The binder covers a surface of a bacterial YdhG-like domain-containing protein where aromatic and aliphatic side chains from strands and loops lie among polar groups, with a few helical residues also contributing.

Target sequence: MAKAKRARTTGSNPASIDAYLATVTGERCVALDRLRKAIKSIVPGAVECISYGMPAFRVDGRVVAGFLATAKGCSYYPFSGSTLAALAADLDGYKQTPGSLHFDPEAPLPLRLVRKLIKTRLAE

Starting minibinder, 86 residues: NYSHLKRQKAVAKRLVKKYGLPKEMVEPVALLYTILYDKYSGLGAEEENKIFEIPINYLRKMLKELGPEGEEAFEELEEEVKRLAQ

Backbone model:
């Protein structure tokens, strides 16, 4: 997007995940697009959205996953304070908070792990 | 460095109660804690494109729309997270 539009749009969200990813450079964009595709393959009915200003996925009216590019890599958000804790054994070695999981774009989250993250969140 | 992981929801509940905010704000404030922590710990978005700041600004606007108490809650949360992330 043009710099002038960003300067005029205080509080503006990206219009879509596509619009968000268009502003992300390098390996982070590739990694996040791969994550997006993985989520859609796991839950084909998931609806892409922007929630709280960030890329997200809604299933049955609930936001169940989201992601951001960060200064040091990529982040995943289950929109839950309990999903990551429930998967602690599977997440050993990842930097995380109760609500965020961080990963290097050159080491994308494996599909099996993304499936566990999504299914655990959906079962809540 | 994850000792604060247990604090996220507790801090959100405390601030929502302290400032008389709707209890529905507990989840947005907890998310705000997480994203601010990522910012101040050096895991946040690049400053030049400000992409990571968009969710912070959105959540701050949600709090601001609740009135001065929401702005005070944001300021207190940000100060607390800055301290914890250093």
């Amino acid at each position: 997007m043009a710099k002038a539009k960003r300067a005029r749009t205080t509080g503006s969200n990206p219009a879509s995940i596509d619009a968000y990813l268009a502003t992300v450079t390098g390996e982070r964009c590739v990694a996040l697009d791969r994550l997006r595709k993985a989520i859609k393959s796991i839950v084909p009915g998931a609806v892409e959205c922007i929630s709280y200003g960030m890329p997200a996925f809604r299933v049955d009216g609930r936001v169940v996953a989201g992601f951001l590019a960060t200064a040091k890599g990529c982040s995943y958000y289950p929109f839950s304070g309990s999903t990551l804790a429930a998967l602690a054994a599977d997440l050993d070695g990842y930097k995380q908070t109760p609500g965020s999981l961080h990963f290097d774009p050159e080491a994308p989250l494996p599909l099996r792990l993304v499936r566990k993250l999504i299914k655990t969140r959906l079962a809540e | 460095n994850y000792s604060h992981l247990k604090r996220q929801k507790a801090v959100a509940k405390r601030l929502v109660k302290k400032y008389g905010l709707p209890k529905e704000m507990v989840e947005p404030v907890a998310l705000l804690y997480t994203i601010l922590y990522d910012k101040y710990s050096g895991l946040g978005a690049e400053e030049e494109n400000k992409i990571f700041e968009i969710p912070i600004n959105y959540l701050r606007k949600m709090l601001k729309e609740l009135g001065p108490e929401g702005e005070e809650a944001f300021e207190e949360l940000e100060e607390e997270v800055k301290r914890l992330a250093q």

Initially, the binder's second helix lies against target Y52, Y77, F79 and H102, and its third helix also leans on target Y52. Every structure and outcome here comes from computation, with no affinity measured. Mutations always refer to the binder, and each trial is compared with the parent sequence, the best design so far.

Trial 1 makes A45T, at a loop alanine that grazes target A71. The predicted effect is neutral, and the parent sequence stays. T45 finds no lasting partner, suggesting that this side chain contributes little.

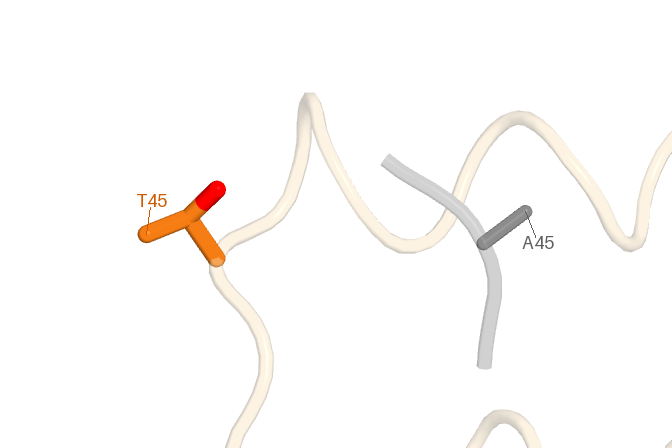
A45T, with the old binder laid onto the new pose, the old side chain gray and the new orange; target residues, blue in close-ups, are too distant to be drawn here. Each close-up shows one of several predicted models, with close polar atoms joined by dashes; the text goes by what most predictions agree on, which may be fewer bonds.

Trial 2 pairs two loop mutations, G44F and I54Q. G44 brushes target A71, and I54 rests on target G53. Predicted binding is weaker, and both are dropped. The variant cannot be placed reliably, so contacts do not reveal which mutation is responsible.

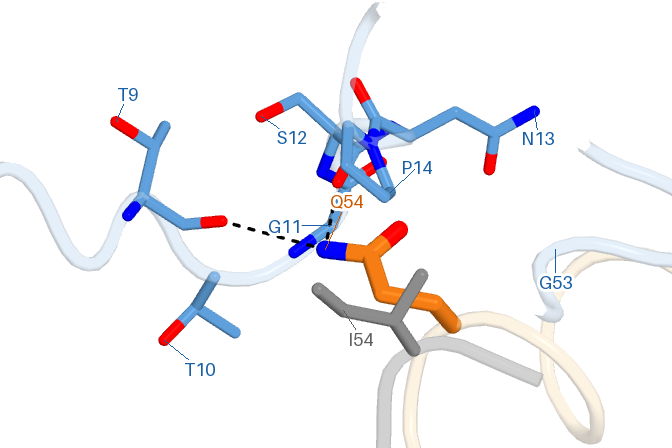
I54Q with target residues T9 through P14 and G53.

Trial 3 combines D38L and L59M. D38, in the second helix, hydrogen bonds to target Y77 and H102, while L59, in the third, touches target Y52. The pair is expected to hurt and is discarded. No dependable pose emerges. Leucine cannot make the aspartate's hydrogen bonds, a plausible cause, although L59M may contribute.

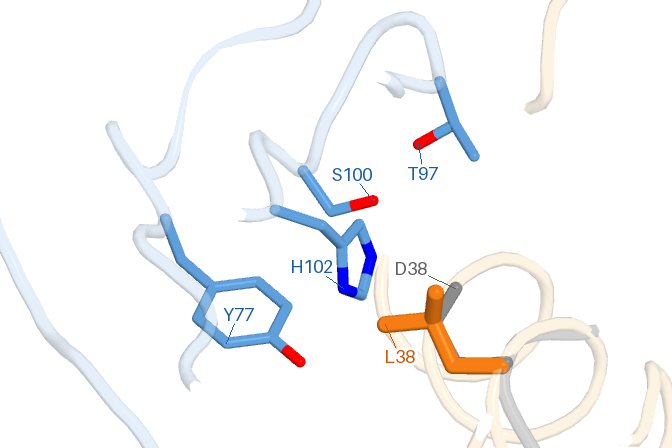
D38L laid onto the parent pose, with target Y77, T97, S100 and H102.

Trial 4 introduces P55D where the third helix meets target L68. This is a predicted loss, so proline stays. The binding geometry is uncertain, but a carboxylate would probably be a poor neighbor for a nonpolar leucine.

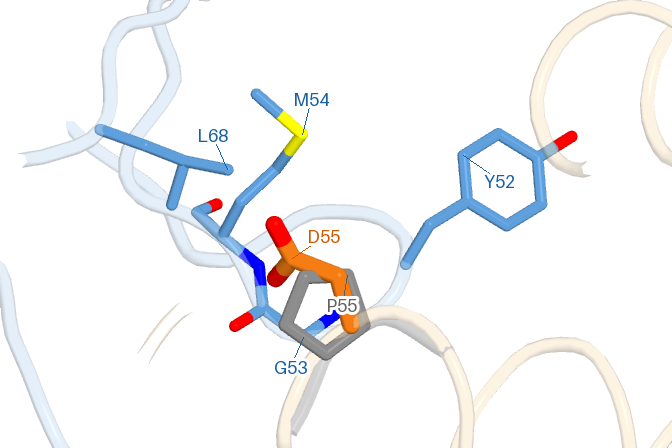
P55D laid onto the parent pose, with target Y52, G53, M54 and L68.

Trial 5 tests G42Y with Y58Q. Loop residue G42 skims target K72, and Y58, in the third helix, lies against target N13 and Y52. Predicted binding is about the same, and neither is kept. Y42 contacts target K72 and H102 and hydrogen bonds to the latter, but binder L43 loses that histidine and Q58 retains only target Y52. These changes may cancel.

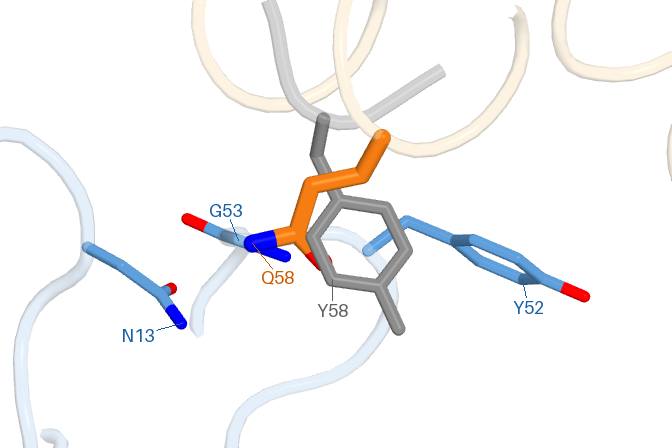
Y58Q beside target N13, Y52 and G53.

Trial 6 makes Y58L alone, replacing the same partner of target N13 and Y52. The mutation is computed to be neutral and is set aside. Leucine keeps both contacts, although binder T34 loses target S100. An aromatic ring appears dispensable here.

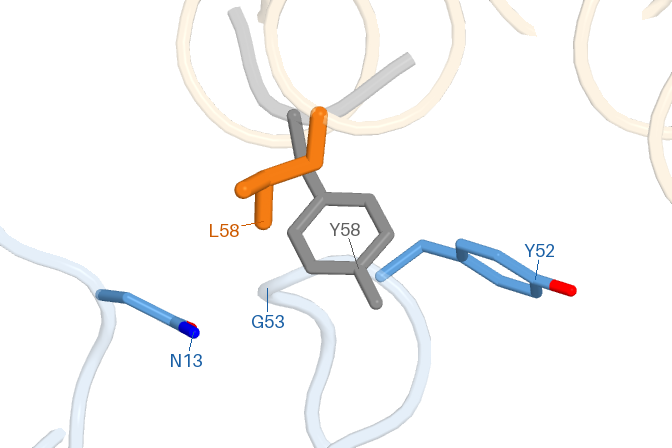
Y58L beside target N13, Y52 and G53.

Trial 7 makes L5M, at a loop leucine touching target P98. There is no clear predicted gain or loss, so leucine remains. Methionine keeps that contact and reaches target L84, while binder I51 picks up target A69. Additional contacts evidently need not improve a design.

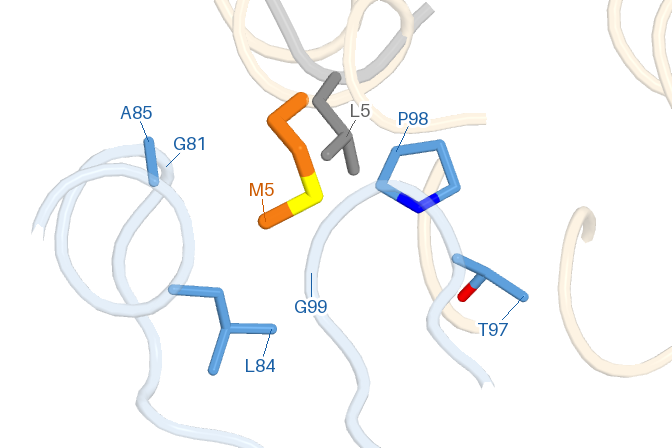
L5M, with the old binder laid onto the new pose, near target G81, L84 and P98.

Trial 8 makes I54H, at the loop residue resting on target G53. The result is a large predicted gain, and this becomes the parent sequence. H54 itself has no persistent target contact. Instead the pose shifts: binder E47 forms a salt bridge with target R28 and touches target T70, and binder N49 hydrogen bonds to target T23. Binder T34 and F52 lose target S100 and L68, respectively. The benefit is probably indirect, with histidine letting the loop settle where its polar side chains find partners.

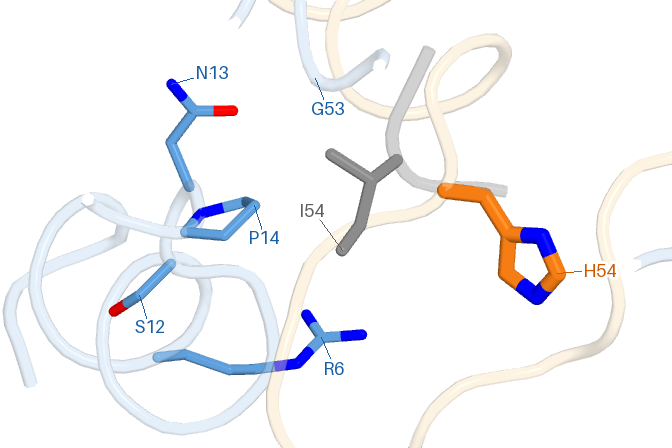
I54H with target R6, S12, N13, P14 and G53.

Trial 9 changes neighbors in the second helix, Y37H and D38Q. In the current pose, Y37 touches target T97, and D38 hydrogen bonds to target Y77, S100 and H102. The predicted effect is strongly negative, and both are dropped. No trustworthy pose is available. Glutamine is longer and uncharged and may fit the aspartate's polar site poorly, but its effect cannot be separated from that of Y37H.

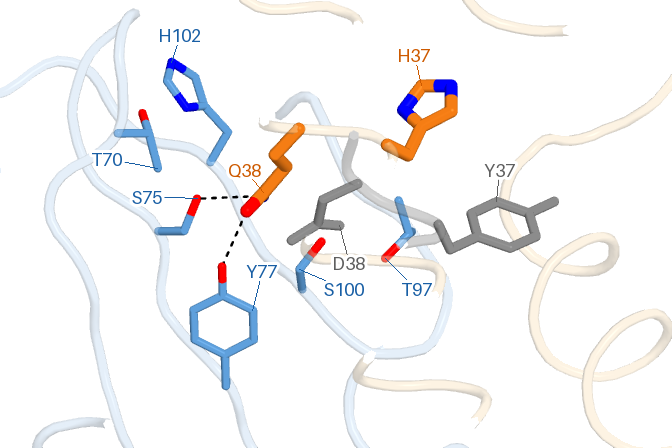
D38Q and Y37H near target Y77, T97, S100 and H102.

Trial 10 makes I51Y, at a loop residue now lying against target T23. Predicted binding is much weaker, and the parent sequence stands. In a shifted pose, Y51 hydrogen bonds to target R28 and contacts target A69, T70 and A71, and binder F52 regains target L68. However, binder E47 loses its salt bridge and its contact with target T70, and binder L43 leaves target K95. In this arrangement, tyrosine seems to displace more valuable interactions than it supplies.

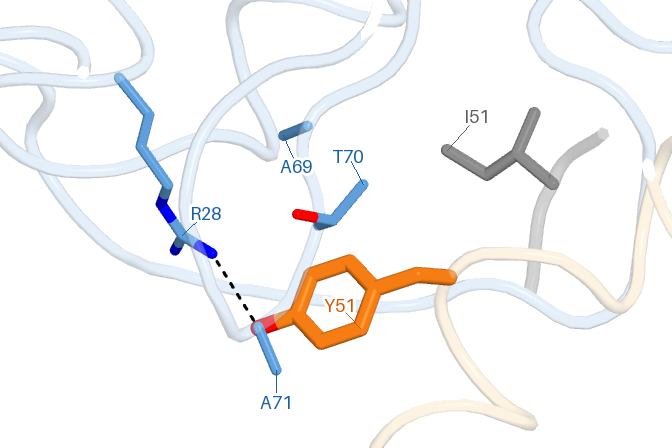
I51Y, with the old binder laid onto the new pose, beside target R28, A69, T70 and A71.

Trial 11 joins Q8Y and I51P. Q8, in the first helix, lightly touches target G81, P98 and G99, while I51 contacts target T23. The pair is expected to make little difference and is not retained. Y8 lies against target S80, G81 and G99, and P51 keeps target T23. Binder L5 and I35 gain contacts, perhaps offset by the loss of binder N49's hydrogen bond.

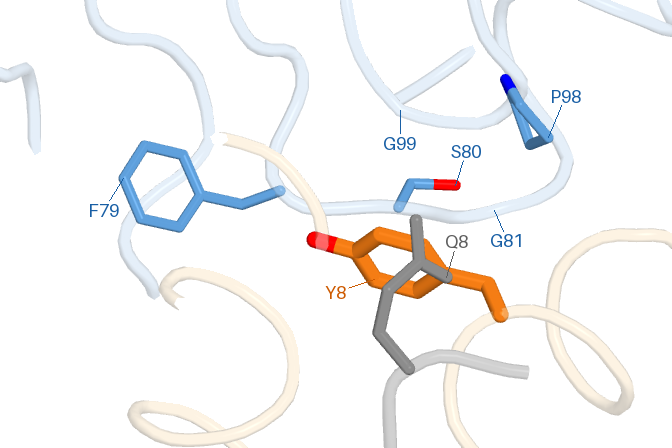
Q8Y with target F79, S80, G81, P98 and G99.

Trial 12 combines D38N and E53Y. D38 bonds to target Y77, S100 and H102, and loop residue E53 shares a backbone hydrogen bond with target S12. The combination is computed to be highly unfavorable and is discarded. As the pose moves, N38 bonds to target Y77, T97 and S100 but misses H102, and Y53 merely grazes target G53. Binder E47 also loses its salt bridge. The missing polar links probably matter, though neither mutation can be singled out.

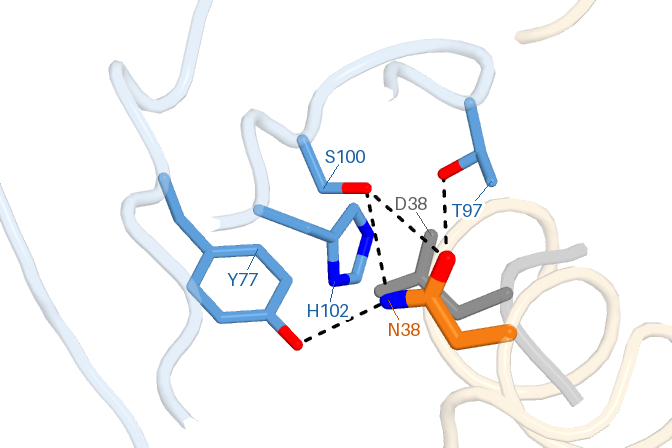
D38N among target Y77, T97, S100 and H102.

Trial 13 makes A45R, where the alanine's backbone now hydrogen bonds to that of target A71. Predicted binding is essentially unchanged, so alanine stays. Arginine preserves the bond, as expected for an interaction that uses no side chain.

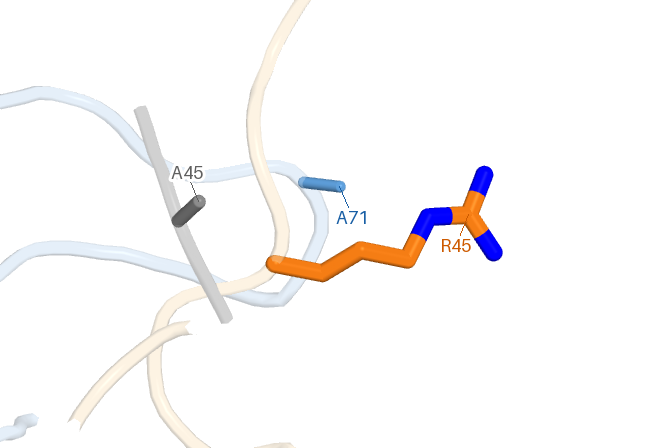
A45R beside target A71.

Trial 14 pairs D38T with Y58N. D38 engages target Y77, S100 and H102, and Y58 touches target N13 and Y52. A large predicted loss follows, and neither is kept. With no reliable pose, the reason is tentative: threonine may not reach the aspartate's partners, and asparagine offers less nonpolar surface than tyrosine.

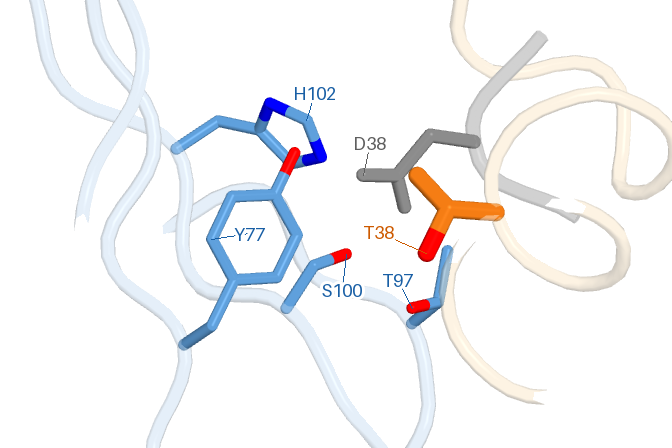
D38T among target Y77, T97, S100 and H102.

Trial 15 combines Q8P and I51Y. Q8 skims target G81, P98 and G99, and I51 rests on target T23. Predicted binding is stronger, and both mutations join I54H in the parent sequence. P8 makes only glancing contact, but the pose shifts so that binder Y2 meets target Q96 and T97, and binder L5 also reaches T97. Y51 stays on target T23, and binder E47 keeps its salt bridge. Since I51Y alone is strongly unfavorable in the predictions, proline appears to change how the tyrosine is accommodated. Q8P by itself is untested.

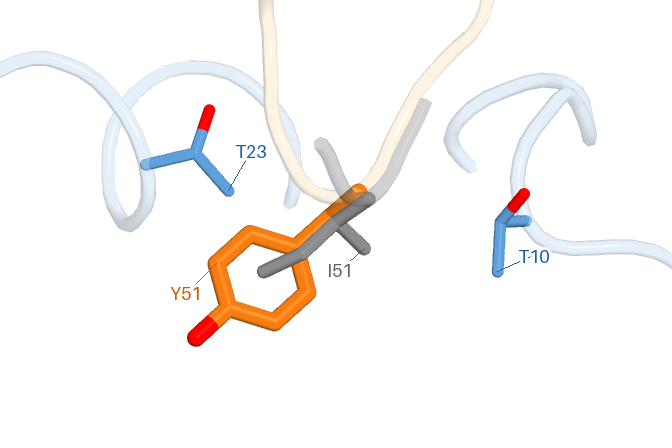
I51Y with target T10 and T23.

Trial 16 makes P28N, at a second-helix proline lying against target Y52. It is expected to hurt considerably, and proline stays. The model gives no convincing placement. A polar amide may be a poor substitute for a compact nonpolar ring against tyrosine.

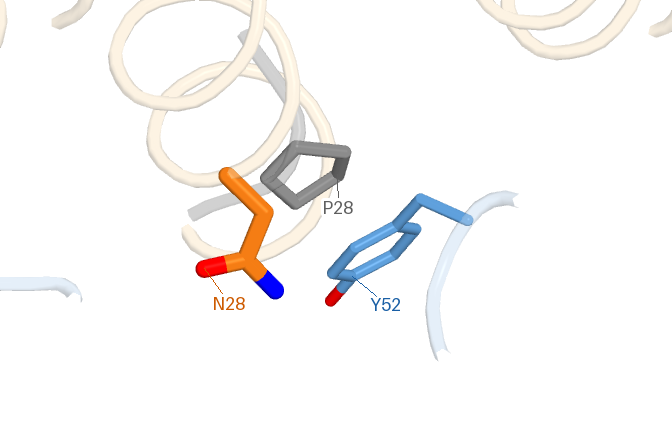
P28N laid onto the parent pose, beside target Y52.

Trial 17 introduces L31F and D38P in the second helix. L31 nestles among target Y52, M54 and F79, and D38 bonds to target Y77, S100 and H102. The predicted effect is sharply negative, and both are rejected. The pose is unresolved. Phenylalanine could crowd the site, while proline removes the carboxylate and may distort the helix.

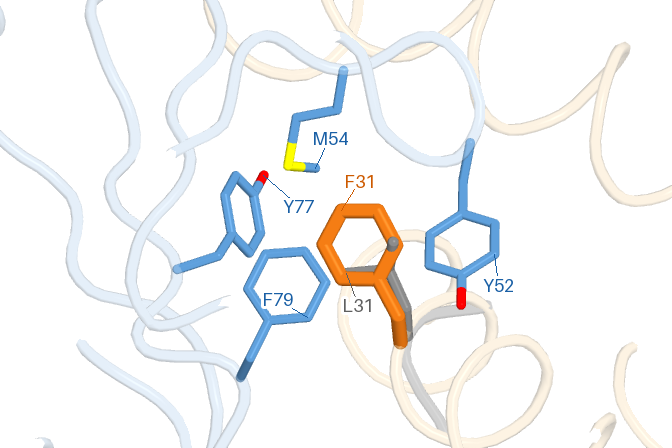
L31F laid onto the parent pose, with target Y52, M54, Y77 and F79.

Trial 18 tests P28A and Y37R, at residues touching target Y52 and T97, respectively. Predicted binding is far weaker, leaving the parent sequence unchanged. A28 still meets target Y52, but R37 has no stable partner and binder Y2 also loses target T97. Reduced packing around that threonine is a plausible cause, although removing the proline may matter too.

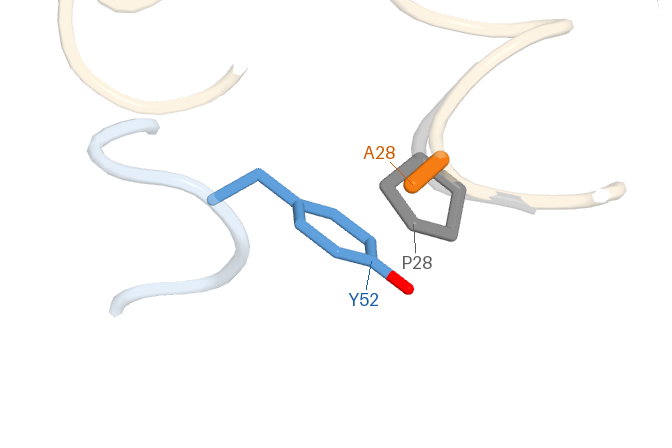
P28A beside target Y52.

The best design overall is that of trial 15, carrying Q8P, I51Y and I54H. It shows a large predicted gain over the start, and its interface is modelled with confidence.

Final sequence: NYSHLKRPKAVAKRLVKKYGLPKEMVEPVALLYTILYDKYSGLGAEEENKYFEHPINYLRKMLKELGPEGEEAFEELEEEVKRLAQ

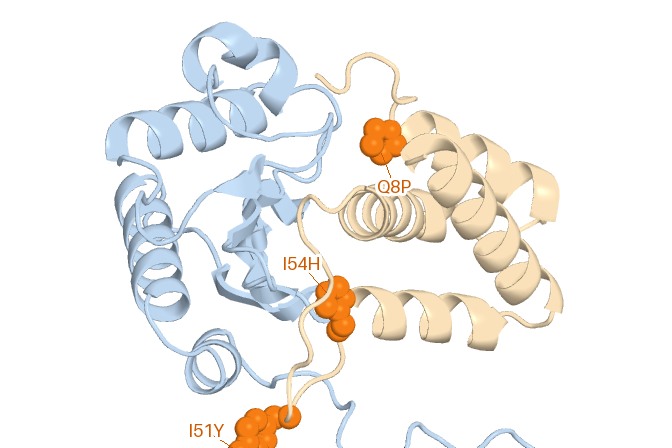
The whole final complex, with the target pale blue, the binder pale orange and the side chains that differ from the start as orange spheres.

The predictions favor a binder that covers target Y52 with largely nonpolar side chains, here P28, L31, Y58, L59 and M62, and places P55 against target M54 and L68. Leucine serves about as well as tyrosine at binder position 58, whereas asparagine at 28 and aspartate at 55 are best avoided. They also favor aspartate at binder position 38, bonded to target Y77, S100 and H102, and tyrosine at 37 against target T97. Every variant replacing either is a predicted loss, though each also carries a second mutation.

In the binder's central loop, the favored arrangement has acidic E47 paired with target R28, N49 bonded to target T23, and backbone bonds from positions 45 and 53 to target A71 and S12. The side chain at 45 appears to matter little. Histidine at 54 seems to help through the pose it allows, and tyrosine at 51 is favored only alongside proline at 8. The predictions argue against adding contacts at the expense of these polar links.